A tryptophan on one strand of the target, an ABM domain-containing protein from Streptomyces, sits between a helical stretch and a loop at the site the binder covers. The binder is a 126-residue nanobody, numbered sequentially along its chain. Every structure and binding outcome here comes from computation, not from experiment.

Target sequence: MAIAVNIHWQEITPDLYETARSRVRWDEDVPDGLVLHASWFDGGLHVLDVWESEGQFSTFIAERIAPVLKGELNVQSDPQVTMSPLHRHFVVQQAGGAA

Starting nanobody: QVQLVESGGGLVQAGGSLRLSCAVSGRTYSTFAVGWFRQAPGKEREFVAGIRDFDGDTYVADSAKGRFTISRDNAKNSVYLQMDSLKPEDTALYYCAADRVFRLFFSTSPEDYAYWGQGTQVTVSS

Backbone model:
């Protein structure tokens, strides 16, 4: 079942996010099941993800995210995370654009 | 859905040992931890020990350190709490619980665990 994931992570700054992105490369070596990733900053990092399944999300976190954030970058706190069944999504595609 | 079933509780004399088992069914969670909590009559639930799925790291509360060991058997989808050198103060209803939320650190707060078993009674006589 597809899910929507909302993350708020007060500790994560733009610099730390970009370091994590360069190490994990989730936008170049895209994990199985990732449909949508959007992030912004407002009192820390916010992420909206859509995944084809909770299991694919959990596997990505465990295998690729957690070792980098805790093991290499010494993140000190956990995010706030909510997950819900996806009801519907729609992305407007434009010439040359990926969502 | 994740379901947890505890077993192995009982009556034991002080200084004795018990091994609690938690059978975990449902999907596998790479970022989740399974923890043991206990609740004595008139007291709040207290964290005892936890084991993290993605690296197998463990954390044991100070009250149980050196006496209790947490372990897992992934082939049987089970988590175990080996309790040695039991004291009357260890008398409680013991619960296993699972944290489904993405985490890097053990939580000792019951509010952070989404799934709970029904508990198994441990009674230590003097």
């Amino acid at each position: 079942m597809a899910i929507a994931v909302n993350i708020h992570w007060q500790e994560i700054t733009p610099d730390l996010y970009e370091t994590a992105r360069s190490r994990v490369r989730w936008d170049e070596d895209v994990p199985d099941g990732l449909v949508l990733h959007a992030s912004w900053f407002d009192g820390g990092l916010h992420v909206l993800d859509v995944w084809e399944s909770e299991g694919q999300f959990s596997t990505f976190i465990a295998e690729r995210i957690a070792p980098v954030l805790k093991g290499e970058l010494n993140v000190q706190s956990d995010p706030q995370v909510t997950m819900s069944p996806l009801h519907r999504h729609f992305v407007v595609q434009q010439a040359g654009g990926a969502a | 859905q994740v379901q947890l079933v505890e077993s192995g509780g009982g009556l034991v004399q002080a200084g004795g040992s018990l091994r609690l088992s938690c059978a975990v069914s449902g999907r596998t969670y790479s970022t989740f931890a399974v923890g043991w909590f206990r609740q004595a009559p008139g007291k709040e639930r207290e964290f005892v020990a936890g084991i993290r799925d993605f690296d197998g790291d463990t954390y044991v509360a100070d009250s149980a350190k050196g006496r209790f060991t947490i372990s897992r058997d992934n082939a049987k989808n089970s988590v175990y709490l080996q309790m040695d050198s039991l004291k009357p103060e260890d008398t409680a209803l013991y619960y296993c619980a699972a944290d489904r939320v993405f985490r890097l650190f053990f939580s000792t707060s019951p509010e952070d665990y989404a799934y709970w078993g029904q508990g198994t009674q441990v009674t230590v006589s003097s």

That tryptophan is the target's W9. The nanobody's CDR3 lies over it and reaches the target loop from V75 to P79, while CDR2 meets the helical stretch around target A62 and A66. Each step mutates the parent sequence, meaning the best design so far. All mutations are in the nanobody.

## Step 1: L104M

L104 in CDR3 rests against target W9, A66, K70 and V75, and its backbone hydrogen-bonds to K70 and D78. The methionine variant is expected to be a weaker binder. It has no reliably modelled placement, but a branched leucine may fill this space better than a flexible, unbranched chain.

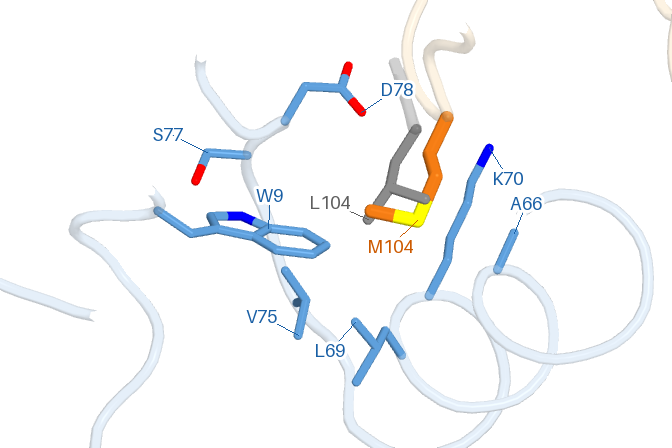
L104M near target W9, A66, K70 and V75, with the old side chain gray, the new one orange and the target's residues blue. Dashes in these pictures mark polar contacts in a single prediction; the text goes by what most predictions agree on, which may be fewer bonds.

## Step 2: T31W+F105H

T31 in CDR1 has no lasting contact with the target. F105 in CDR3 lies along target K70 and the loop from V75 to D78, with a backbone hydrogen bond to D78. Predicted binding is sharply reduced, and the complex cannot be modelled with confidence. A smaller, more polar ring may cover the loop poorly, though the added tryptophan could also be responsible.

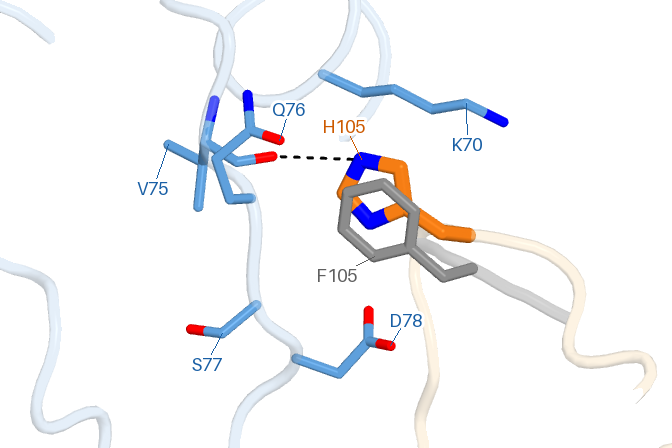
F105H beside target K70 and V75 to D78.

## Step 3: R100H+V101F

In CDR3, R100 forms a salt bridge with target E54, and V101 touches target V81. With both replaced, predicted binding is reduced. F101 reaches target F57 and M83 as well as V81, but H100 only grazes V81. The extra hydrophobic contact may not make up for the lost salt bridge.

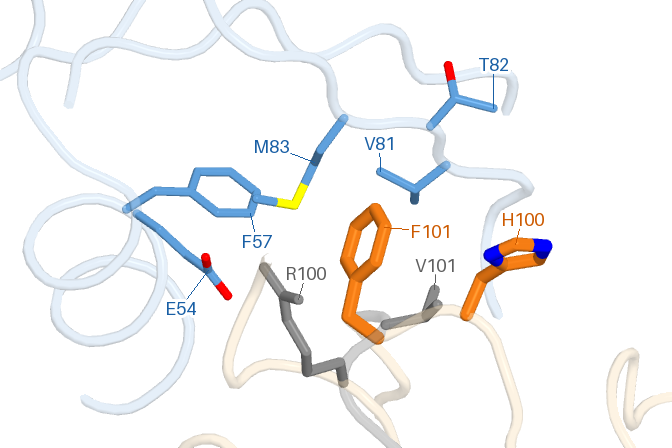
R100H+V101F with target E54, F57, V81 and M83.

## Step 4: S30N+R100K

S30 in CDR1 brushes target S58, T59 and A62, while R100 pairs with target E54. This variant is expected to be a weaker binder. The nanobody shifts, leaving N30 faintly touching target M83 and K100 without a partner. Its F54 gains target I61, but L104 loses target A66 and V75. Positive charge alone may not be enough at position 100, although S30N clouds the comparison.

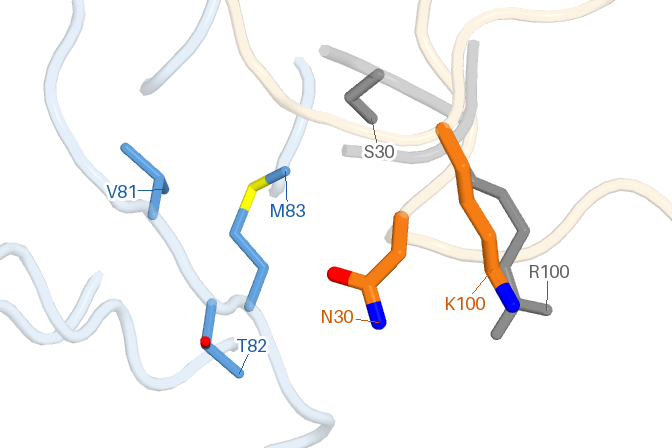
S30N+R100K near target V81, T82 and M83, with the old binder laid onto the new pose.

## Step 5: L104S

Serine replaces the leucine that sits among target W9, A66, K70 and V75. Predicted binding is greatly reduced, and no dependable pose emerges. Serine can offer the same backbone hydrogen bonds, so the likely loss is the hydrophobic bulk, which methionine partly preserves.

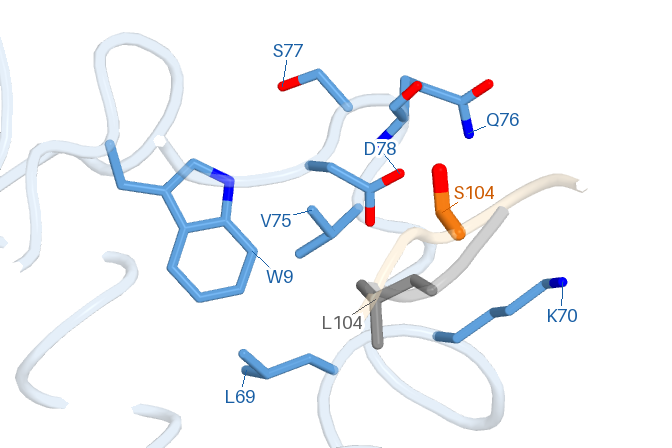
L104S near target W9, K70, V75 and D78, with the variant laid onto the earlier design's pose.

## Step 6: R100S

Here the arginine paired with target E54 is changed on its own. The result is expected to be a weaker binder. S100 makes no consistent contact, and the nanobody moves on the target. This suggests that arginine's long, charged side chain helps hold the loop in position, in keeping with the histidine and lysine variants.

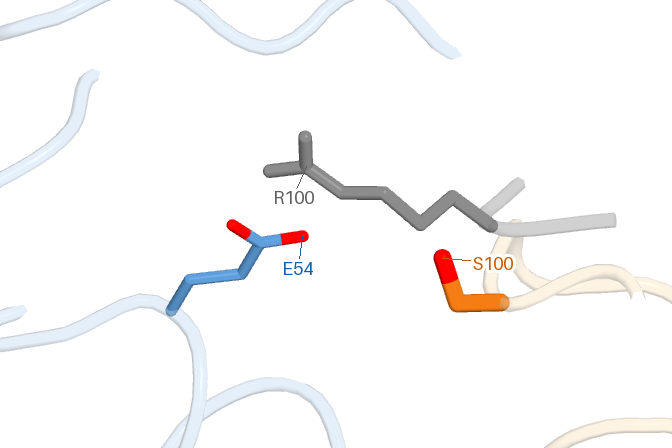
R100S with target E54.

## Step 7: R52H

R52 in CDR2 puts a positive charge close to target K70, which is also positive. Predicted binding is essentially unchanged, and the parent sequence stays. H52 only skims K70, so relieving the repulsion in this way seems to be worth little.

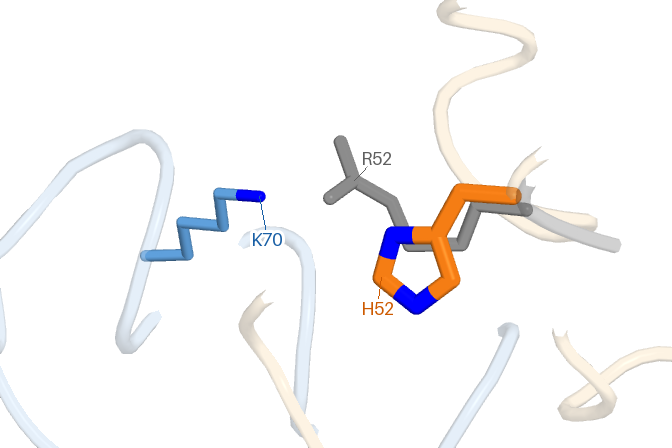
R52H with target K70.

## Step 8: T31P

T31 in CDR1 does not regularly touch the target. With proline there, predicted binding is about the same, and the mutation is not kept. P31 also stays clear, while the nanobody's Y29 picks up target S58 and R100 lies closer against target E54. The loop apparently tolerates a more rigid backbone here.

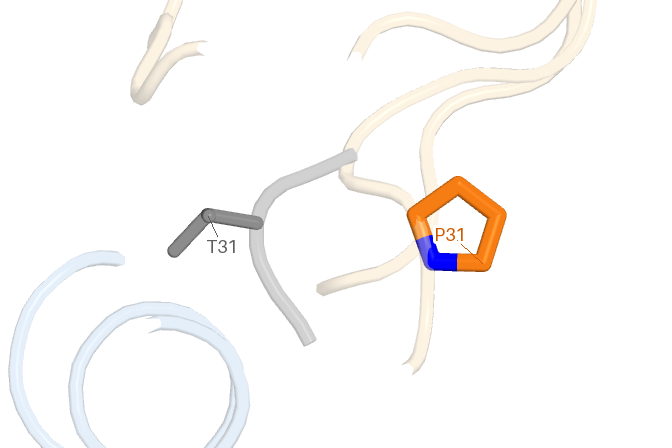
T31P with the old binder laid onto the new pose and no target residue close enough to be drawn.

## Step 9: F54Y

The nanobody's F54, in CDR2, lies on target A62 and A66. Adding a hydroxyl gives what is expected to be a weaker binder. Y54 touches the same alanines, so the contacts do not explain the drop. A polar group may simply be unwelcome beside this nonpolar patch.

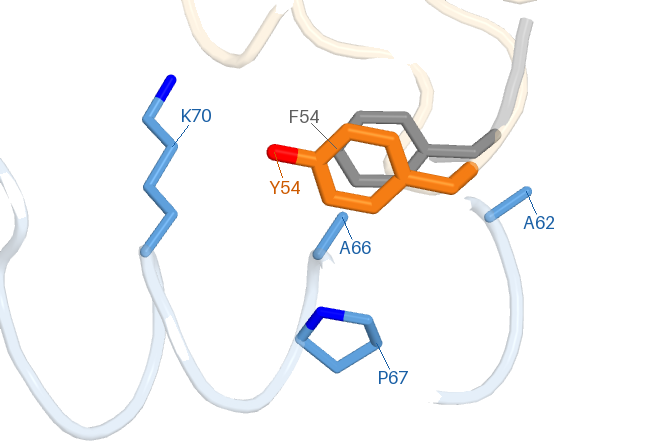
F54Y over target A62, A66, P67 and K70.

## Step 10: F32R+F105W

F32 in CDR1 has no regular target contact at this stage, and F105 covers target K70 and V75 to D78. Predicted binding is reduced. W105 keeps most of that coverage and hydrogen-bonds to the target backbone at V75 and Q76, and the nanobody's D57 pairs with target K70. However, R32 now bridges to target E54 while R100 loses it. The arginines may compete for one partner, though neither mutation is isolated.

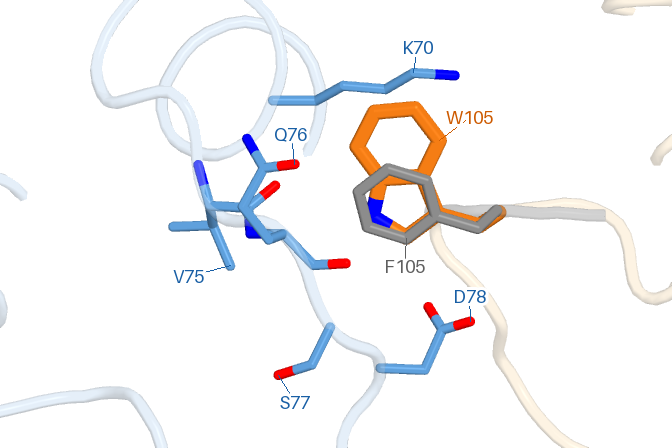
F105W beside target K70 and V75 to D78.

## Step 11: F102L+R103F

In CDR3, F102 nestles among target W9, I61, P79 and V81, and R103 leans on target D78 and forms a salt bridge with it. This variant is expected to be a much weaker binder, and its placement is uncertain. Shrinking the aromatic side chain and removing the charge pair are both plausible causes.

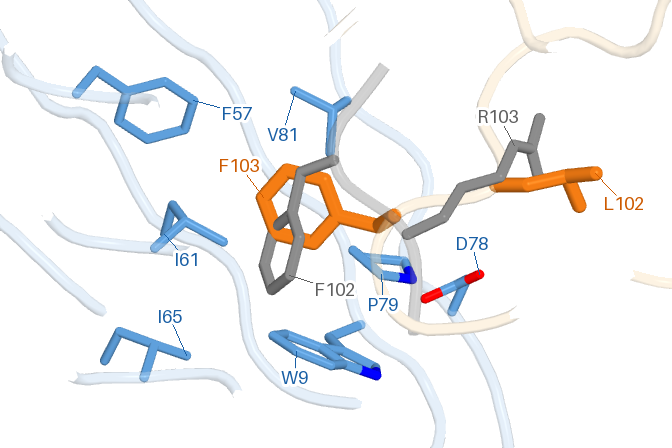
F102L+R103F with target W9, I61, D78, P79 and V81.

## Step 12: R52I+F105Y

R52 sits near the like charge of target K70, and F105 spans K70 and the adjoining target loop. Predicted binding is improved, and this variant becomes the parent sequence. I52 stays off the target, while the nanobody's D55 and D57 both form salt bridges with K70. Y105 keeps target K70, Q76 and D78, including the backbone bond to D78, and adds a hydrogen bond to the backbone of V75. Removing the arginine may free the aspartates, and the hydroxyl may secure the ring. Neither mutation can take sole credit, especially as R52H alone makes little difference.

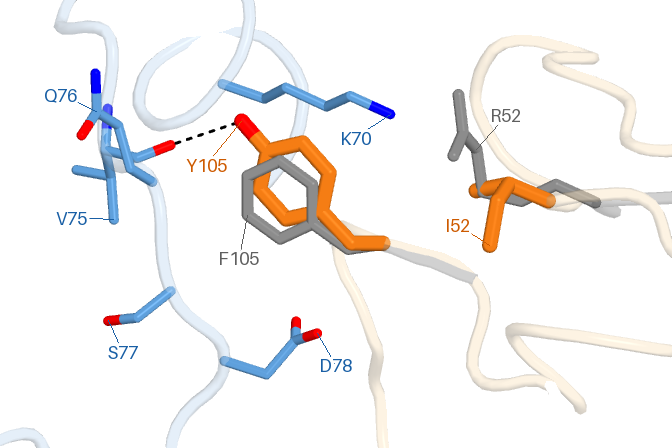
R52I+F105Y with target K70 and V75 to D78.

## Step 13: S30R+F54W

In this parent sequence, S30 just reaches target S58, and the nanobody's F54 covers target A62, A66, P67 and K70. The pair of mutations is expected to give a weaker binder. Yet R30 gains a backbone hydrogen bond to target S58, contact with A62 and a salt bridge with E63, while W54 retains the old contacts. These contacts do not account for the loss, though the larger side chains may fit less comfortably.

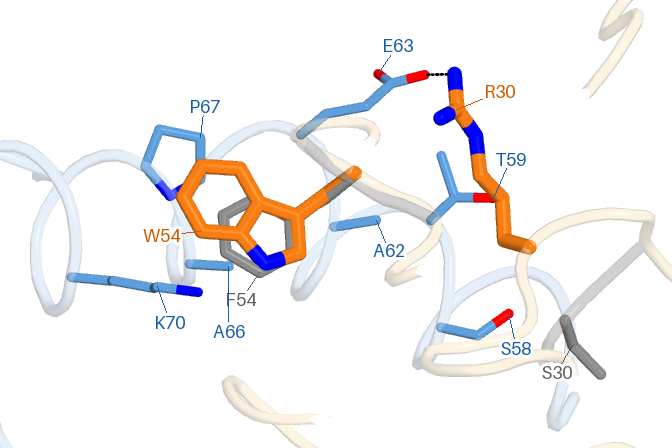
S30R+F54W with target S58, A62, E63, A66, P67 and K70.

## Step 14: S30D

S30, with its slight contact to target S58, becomes aspartate. Predicted binding is improved, and the mutation joins the parent sequence. D30 makes no sustained contact itself, but its neighbour Y29 gains target A62 and E63. The benefit is probably indirect, with CDR1 settling so that the tyrosine lies along the helix.

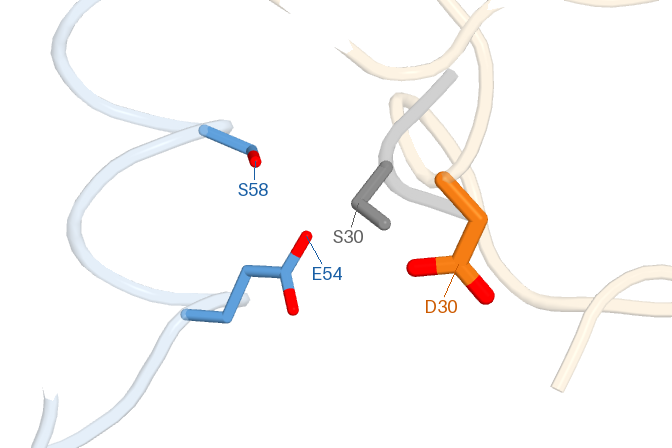
S30D near target E54 and S58.

## Step 15: R27S+F32I

In CDR1, R27 grazes target G55, and F32 now rests on target S58, I61 and A62. Predicted binding is reduced by a wide margin. S27 is out of contact, I32 only brushes target I61, and Y29 loses target S58, A62 and E63, although F102 gains target F57. The phenylalanine may support CDR1's hold on the helix, but R27S could contribute too.

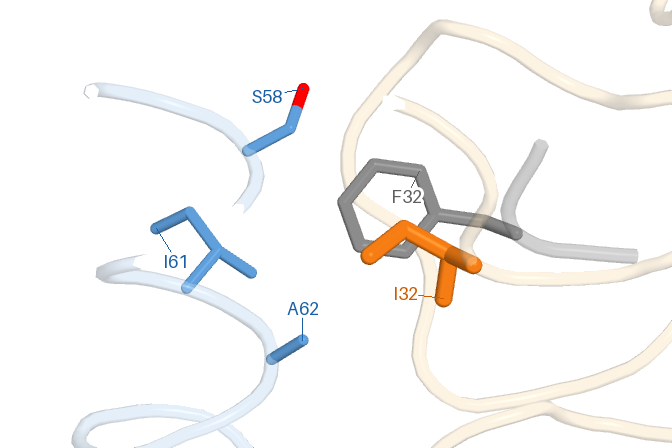
F32I with target S58, I61 and A62.

## Step 16: Y29V+Y105F

Y29 lies across target S58, A62 and E63, while Y105 touches target K70, Q76 and D78 and hydrogen-bonds to the V75 backbone. The variant is expected to be a far weaker binder. V29 leaves the target and F32 loses the helix too, while F105 covers the loop without the bond to V75. New contacts from R27 to target E54 and S58, and from R100 to target M83, do not compensate. The CDR1 aromatics probably work together, although the lost hydroxyl at position 105 may also matter.

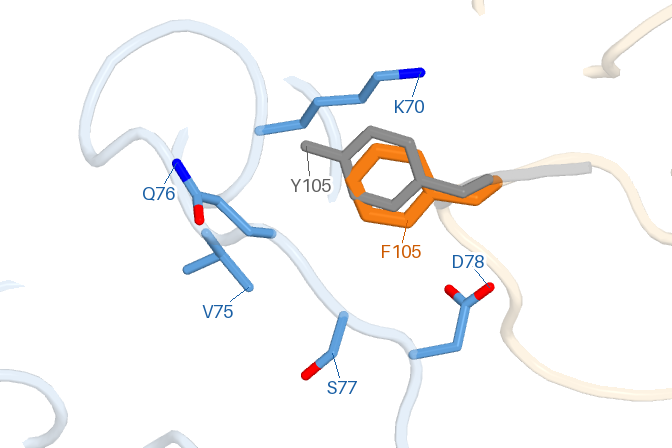
Y105F beside target K70 and V75 to D78.

## Step 17: D55S+Y105P

The nanobody's D55 pairs with target K70, and Y105 lines the target loop, bonding to D78 through its backbone. Predicted binding is heavily reduced, with no trustworthy model of the complex. Proline lacks both the aromatic ring and a backbone NH, and serine removes a charge, so either mutation could be damaging.

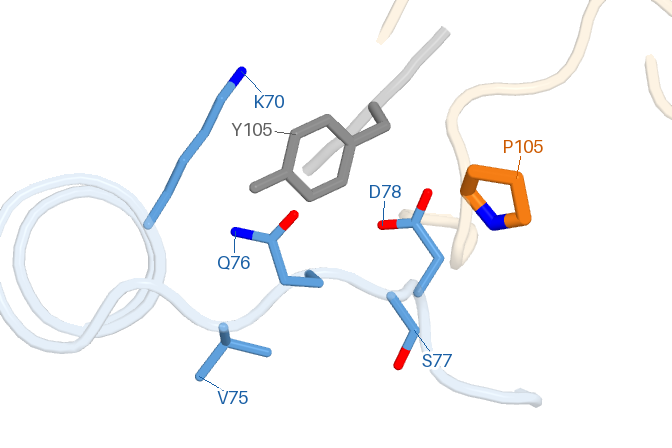
Y105P near target K70 and V75 to D78, with the variant laid onto the earlier design's pose.

## What the target favors

The best design carries S30D+R52I+F105Y. It is expected to be a much stronger binder than the starting nanobody, and its interface is modelled with confidence.

Final nanobody: QVQLVESGGGLVQAGGSLRLSCAVSGRTYDTFAVGWFRQAPGKEREFVAGIIDFDGDTYVADSAKGRFTISRDNAKNSVYLQMDSLKPEDTALYYCAADRVFRLYFSTSPEDYAYWGQGTQVTVSS

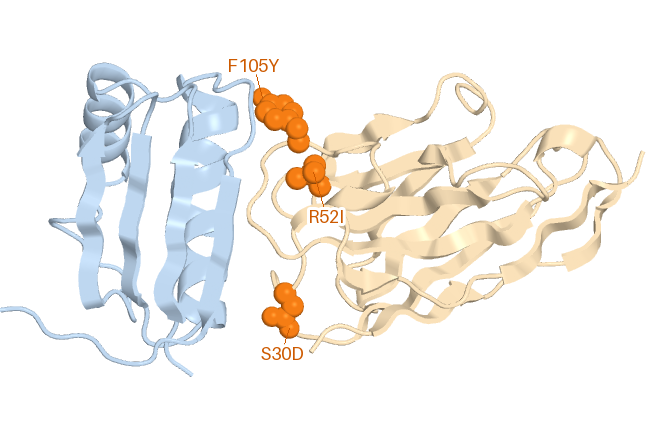
The whole final complex, with the target pale blue, the binder pale orange and the side chains that differ from the start as orange spheres.

The predictions favor a hydrophobic CDR3 centre, with F102 and L104 against target W9 and V101 on target V81. Beside them, Y105 supplies a ring for the target loop and a hydrogen bond to its backbone, while the main chain at positions 104 and 105 bonds to target D78. Charge pairs surround this centre: R100 with target E54, R103 with target D78, and the nanobody's D55 and D57 with target K70, alongside an uncharged position 52. The target's helical face from S58 to P67 suits the nanobody's aromatic Y29, F32 and F54, with D30 apparently helping from outside the interface.

The clearest mutations to avoid, each predicted to weaken binding on its own, are methionine or serine at position 104, serine at 100 and tyrosine at 54. Paired mutations also argue, less directly, against shrinking the aromatics at 29, 32, 102 and 105, or adding a second arginine that competes for target E54.